# Mutating a minibinder against a DUF1652 protein

The starting design was a helical minibinder of 71 residues that lay with its first helix against the target, a DUF1652 domain-containing protein from Gammaproteobacteria.

Target sequence: MFLSPLEIQNIIEQSFLPAVCTCSMEADQSLTIRVCDCMTGKVDLVATHIPVWTLDSPHAIASLVADMRLEIEAHKGVHPTFYS

Starting design: PSPKVIGTRIYIRVYPAFGEEMAEKYAEIISKGITEEEMEELMRLYVKALETGDYRELKEYIEKLAKEKAQ

Computed backbone of the complex, before any changes:
Amino acid sequence: MFLSPLEIQNIIEQSFLPAVCTCSMEADQSLTIRVCDCMTGKVDLVATHIPVWTLDSPHAIASLVADMRLEIEAHKGVHPTFYS
Amino acid sequence: PSPKVIGTRIYIRVYPAFGEEMAEKYAEIISKGITEEEMEELMRLYVKALETGDYRELKEYIEKLAKEKAQ
Repeated sequence: MFLSPLEIQNIIEQSFLPAVCTCSMEADQSLTIRVCDCMTGKVDLVATHIPVWTLDSPHAIASLVADMRLEIEAHKGVHPTFYS
Repeated sequence: PSPKVIGTRIYIRVYPAFGEEMAEKYAEIISKGITEEEMEELMRLYVKALETGDYRELKEYIEKLAKEKAQ
């Protein structure tokens, strides 16, 4: 076993500082990760259904964090896809 | 915080700057286990890299550890 679920959650939460990140584990052992802007308090991203058992290496965790960072940047209007 | 936890936090920070080979070496070191002394040196070199923008010493130390743990 690489790291405990609590250790994984802690690492993920610290990976988004200064943004406020909360990482909780659901009954099905999936993670829900919420990243909020520390200045506005607005939610930048919510990632759900992340199987904790796939986060079994430093690379797996780093890949998740990198993917989430890309999605956060996209949601901040880097891609202005407005429609009515 | 355990050496594996601290080592993984550093990995996540440097992963985008590392080539695939270097990243694999570092991940292997963390998975095999690192001593508190090794982790303290990794942390020192990591902080120094953040302050200077120069990651060469950190990469060199990781290469050294990878050779030692491969034996």

Along that helix, binder V5, T8 and R9 gathered around target I11, while binder Y11, I12 and Y15 covered the target helix running from P58 to V65. From the binder's second helix, A27 and I30 also reached target P58. All structures and binding effects described here were computed, and none was measured.

## Step 1: P3L/F18Q

Neither P3 nor F18, at opposite ends of the binder's first helix, had a lasting contact with the target. Changing them to leucine and glutamine brought a predicted loss, and the variant could not be placed reliably. The contacts offered no explanation, and the two mutations were not tested apart.

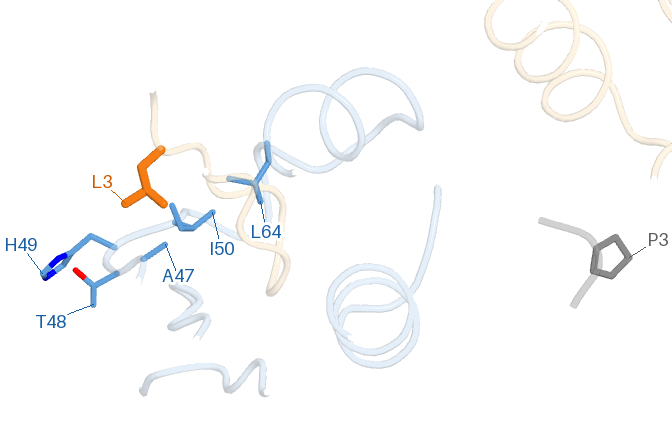
P3L overlaid on the earlier pose, with the old side chain in gray, the new one in orange and target A47, T48, H49, I50 and L64 in blue. Each close-up shows one of several predicted models, with close polar atoms joined by dashes; a bond that most other predictions lack is treated as absent in the text.

## Step 2: K4F

Binder K4, which only brushed target M1, F2 and L3, became phenylalanine. The modelled interface deteriorated, leaving the binder's position uncertain. Nonpolar neighbours at the target's N-terminus apparently did not amount to a pocket for a ring.

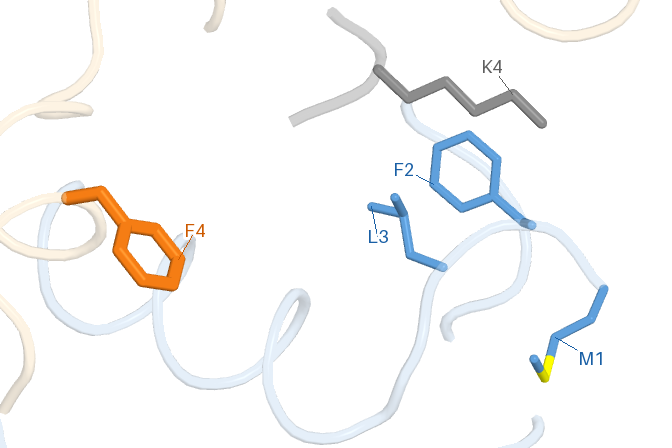
K4F overlaid on the earlier pose, beside target M1, F2 and L3.

## Step 3: R9K

Binder R9 lay against target I11 and Q14 and formed a hydrogen bond with the latter. Lysine, which has the same charge, gave a predicted loss. No dependable binding geometry emerged, suggesting that positive charge alone was not what this site required.

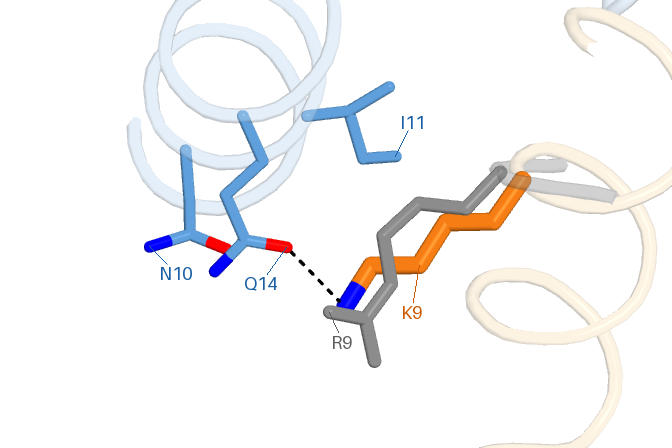
R9K with target N10, I11 and Q14.

## Step 4: I12N

Asparagine replaced binder I12, which rested on target I61, A62 and V65. The modelled interface deteriorated, and the variant had no clear placement. A polar amide probably gave up water on this nonpolar patch without finding hydrogen bonds in return.

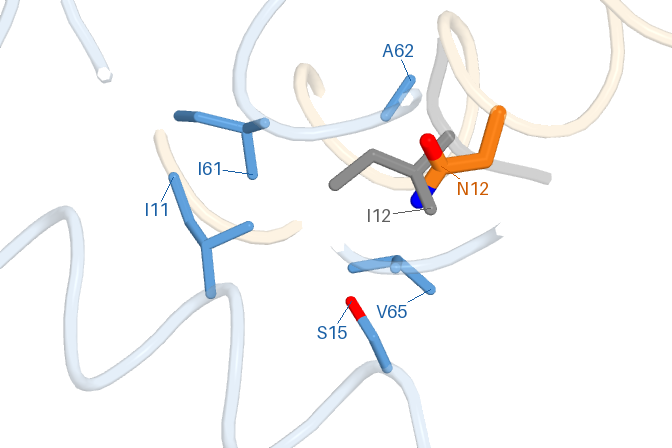
I12N overlaid on the earlier pose, among target I11, S15, I61, A62 and V65.

## Step 5: I30D

In the binder's second helix, I30 touched target F2 and P58. Its mutation to aspartate produced a predicted loss, so the starting sequence remained the working design. The complex became uncertain, plausibly because a short, charged side chain was a poor partner for these nonpolar rings.

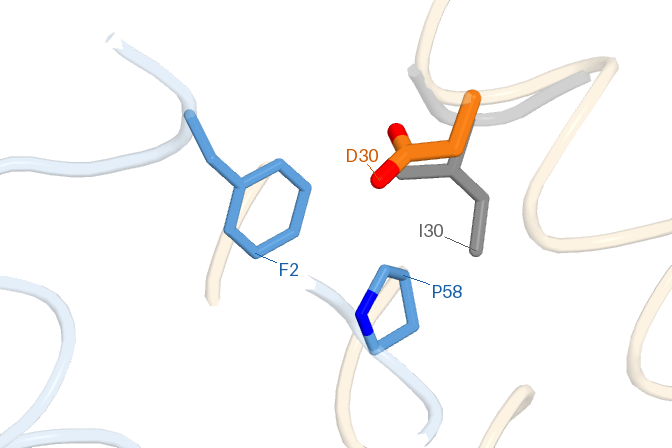
I30D overlaid on the earlier pose, next to target F2 and P58.

## Step 6: R9L/E20K

Binder R9, the partner of target I11 and Q14, became leucine, while E20, in the binder's second helix and without a regular target contact, became lysine. The modelled interface improved greatly, and the double mutant became the working design.

Binder L9 still met target I11 and Q14, without the hydrogen bond, and binder K4 settled against target F2. Binder K20 found no consistent partner. Leucine may have matched the hydrocarbon of target I11 better than arginine or lysine did, but the charge reversal at position 20 could also have contributed, and neither mutation was tested alone.

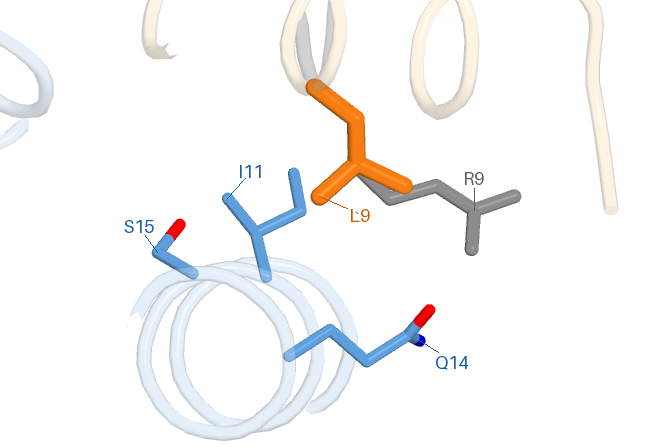
R9L with target I11, Q14 and S15.

## Step 7: I12F

Binder I12, still seated on target I61, A62 and V65, was enlarged to phenylalanine. A large predicted loss followed, with no trustworthy arrangement of the chains. Together with the asparagine result, this suggested that the patch selected for size and shape as well as nonpolar character.

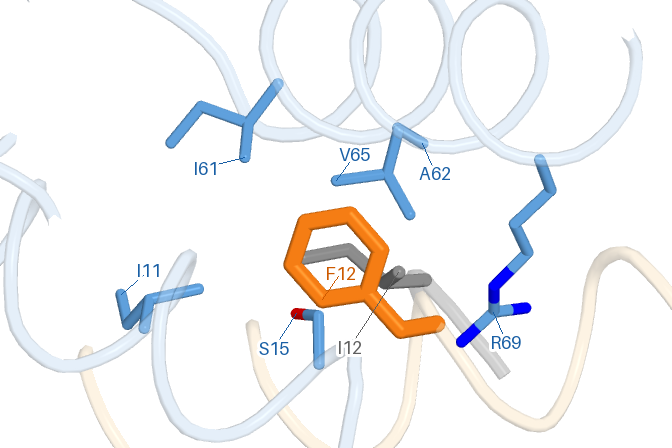
I12F among target I11, S15, I61, A62, V65 and R69.

## Step 8: Y11R

Binder Y11 lay across target P58, H59 and A62. With arginine in its place, the modelled interface deteriorated sharply, and the binder's location was unresolved. A flexible, charged chain probably could not reproduce the broad surface of the ring.

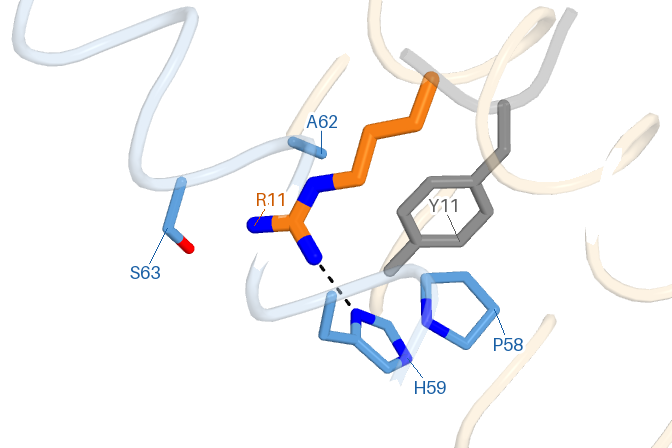
Y11R with target P58, H59, A62 and S63.

## Step 9: K4Q/Y15N

Binder K4 touched target F2 and L3 and donated a hydrogen bond to the F2 backbone. Binder Y15 covered target H59, A62 and A66 and bonded to S63. Substituting glutamine and asparagine, respectively, caused a large predicted loss and left no reliable complex. Asparagine was probably too small to span the tyrosine's site, although the change at position 4 may have shared responsibility.

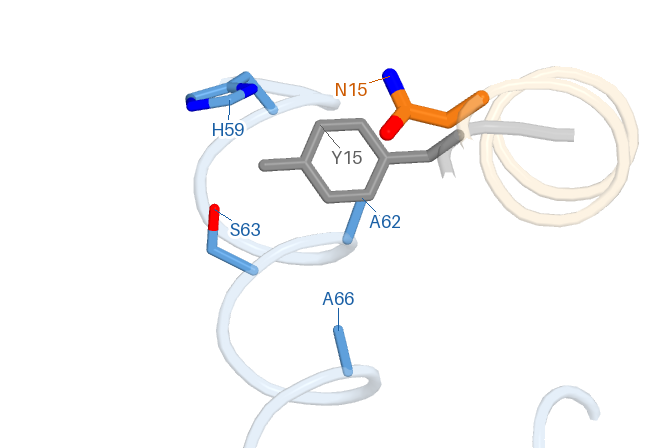
Y15N with target H59, A62, S63 and A66.

## Step 10: K4R

Arginine replaced binder K4, keeping a positive charge beside target F2 and L3. The result was a predicted loss. Arginine touched the same residues and retained the backbone hydrogen bond, so the contacts did not explain the difference.

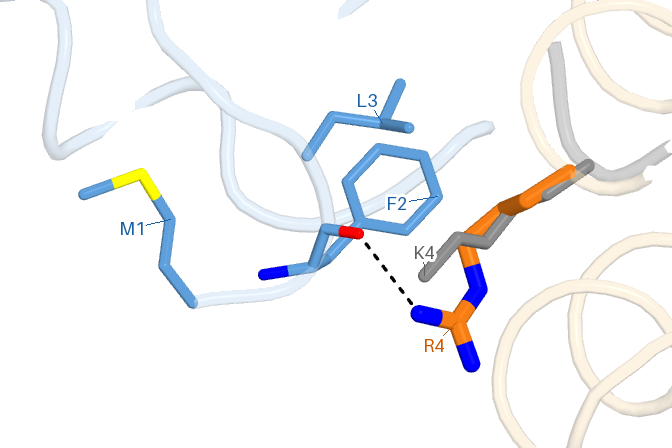
K4R beside target M1, F2 and L3.

## Step 11: K4N/V5N

Binder K4, against target F2 and L3, and binder V5, against target E7 and I11, both became asparagine. The modelled interface deteriorated severely, and no convincing placement remained. Shortening position 4 may have put the target backbone out of reach, and an amide at position 5 may have suited target I11 poorly. The effects could not be separated.

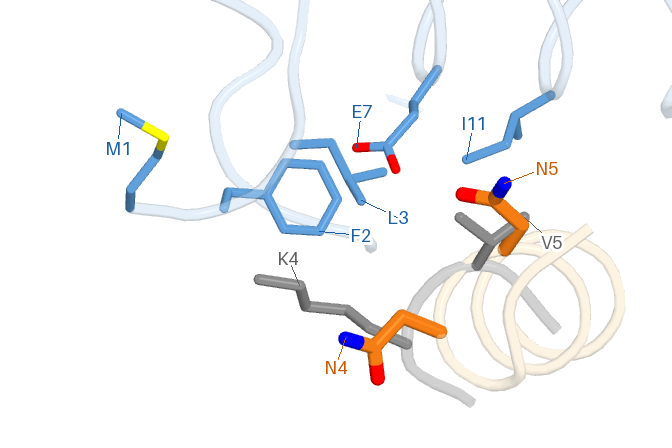
K4N/V5N with target M1, F2, L3, E7 and I11.

## Step 12: I12K

Lysine was introduced where binder I12 met target I61, A62 and V65. The predicted loss was large, and the binding geometry became uncertain. Burying a charge on this nonpolar surface was probably costly, and nearby target R69 may have added repulsion.

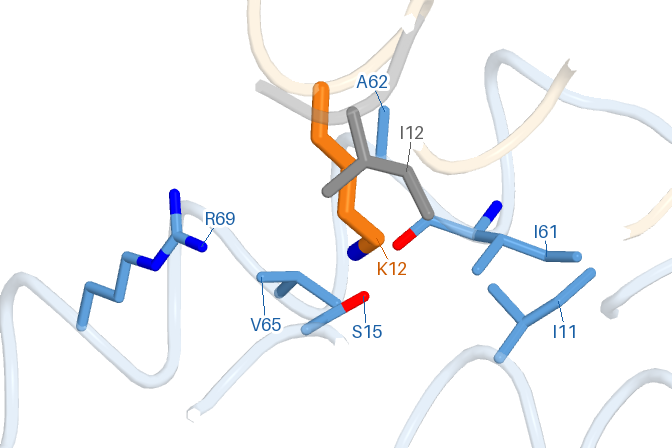
I12K overlaid on the earlier pose, among target I11, S15, I61, A62, V65 and R69.

## Step 13: K4W

Binder K4, alongside target F2 and L3, was exchanged for tryptophan. The modelled interface deteriorated greatly, with no well-defined position for the binder. As with phenylalanine, a bulky ring seemed ill suited to the end of the target chain.

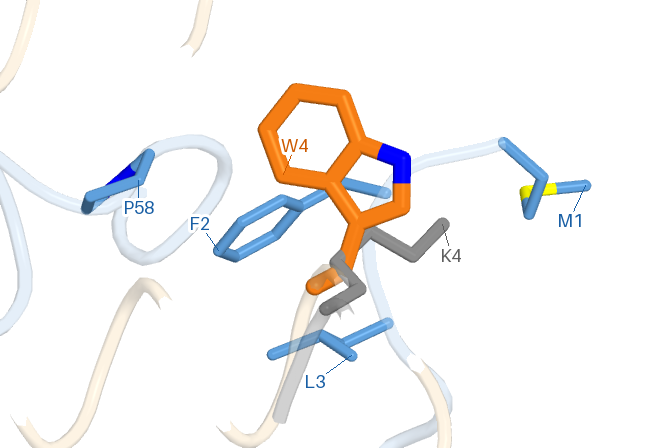
K4W with target M1, F2, L3 and P58.

## Step 14: Y11S

Serine removed the ring with which binder Y11 covered target P58, H59 and A62. This gave a predicted loss, though a smaller one than arginine had caused.

Binder S11 only grazed those residues. Elsewhere, binder T8, I12 and Y15 gained packing against target I61, S15 and S63, respectively, while binder K4 lost touch with target L3. The new contacts apparently did not compensate for the missing ring.

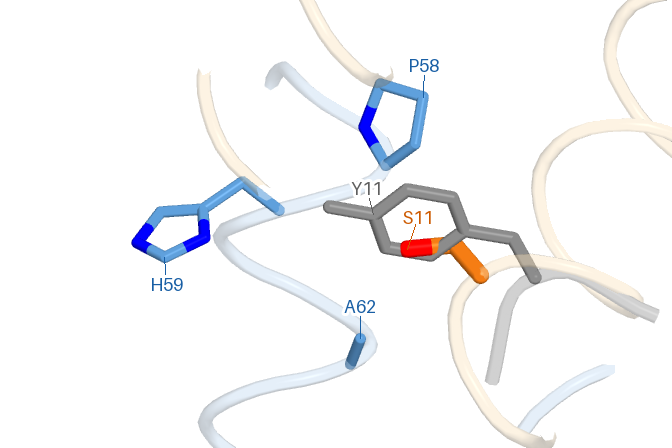
Y11S with target P58, H59 and A62.

## Step 15: K4V

Valine took the place of binder K4, which reached both F2 and L3 of the target. The modelled interface deteriorated. Binder V4 still touched target F2 but lost L3 and the backbone hydrogen bond, consistent with a short side chain that has no donor group. Since arginine had kept both and also fallen short, lysine's slender shape may have mattered too.

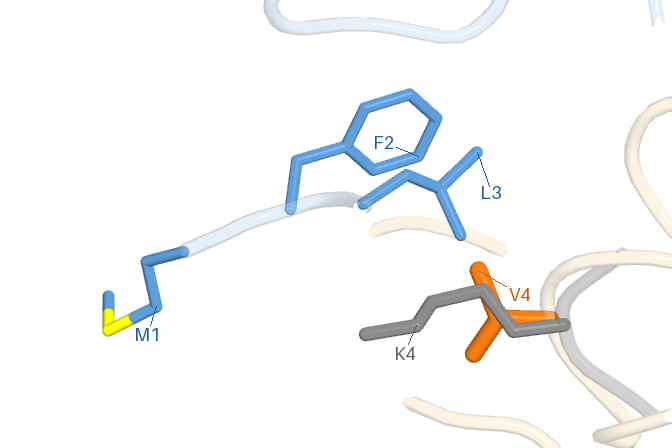
K4V beside target M1, F2 and L3.

## Step 16: P16L

P16, late in the binder's first helix, had no persistent contact with the target. Its mutation to leucine yielded a large predicted gain and joined R9L/E20K in the working design.

Binder L16 lay against target V65, A66 and R69, extending the interface along the target helix. Binder T8 also reached target L3, and binder K20 met target H59. In exchange, binder K4, I12 and A27 lost their packing against target F2, V65 and P58, respectively. Leucine probably helped by covering more nonpolar surface. Removing proline, which cannot donate a helical backbone hydrogen bond, may also have steadied the helix.

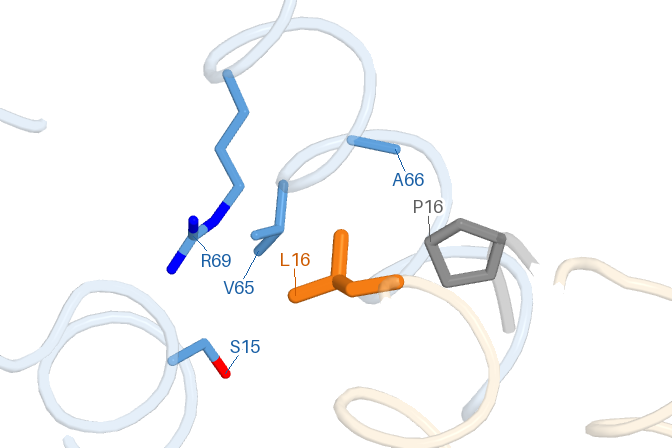
P16L with target S15, V65, A66 and R69.

## Step 17: E51L

E51, in the binder's third helix and away from the target, became leucine. The modelled interface was essentially unchanged, and the mutation was not kept. Leucine likewise found no target partner, which probably explained the lack of effect.

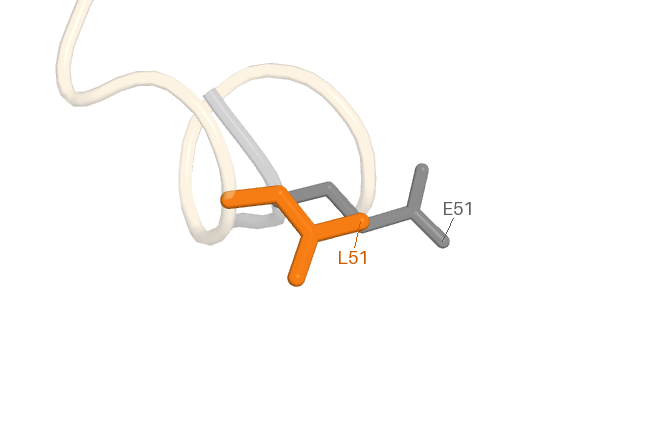
E51L, with no target residue near enough to be drawn.

## The R9L/P16L/E20K design

The best design overall carried R9L/P16L/E20K. Its interface was modelled with confidence and represented a large predicted gain over the start.

Final design: PSPKVIGTLIYIRVYLAFGKEMAEKYAEIISKGITEEEMEELMRLYVKALETGDYRELKEYIEKLAKEKAQ

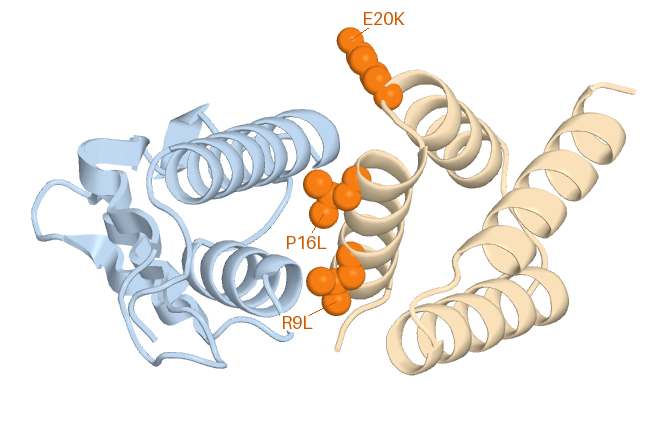
The final complex, with the target in pale blue, the binder in pale orange and the R9L/P16L/E20K side chains as orange spheres.

## What the target wanted from a binder

The predictions favored a single helix presenting a largely nonpolar face. Its aliphatic residues included binder L9 against target I11 and Q14, binder I12 on target I61 and A62, and binder L16 on target V65, A66 and R69. Only the gain from leucine at 16 was isolated, since binder L9 arrived together with K20. Tyrosines at binder positions 11 and 15 supplied broad surfaces over target H59 and A62.

Near the target's N-terminus, the predictions preferred lysine at binder position 4, where it finally bonded to the target M1 backbone and touched L3. Binder V5 and T8 flanked target I11, and binder R13 bonded to the backbone of target Q14 and L17 despite the like charge of target R69 nearby. None of these three binder residues was tested alone.

The predictions disfavored polar, charged or aromatic replacements at binder position 12, loss of the ring at 11, lysine at 9, aspartate at 30 and every substitute tried at 4. Asparagine at 5 or 15 also accompanied large predicted losses, although only in double mutants.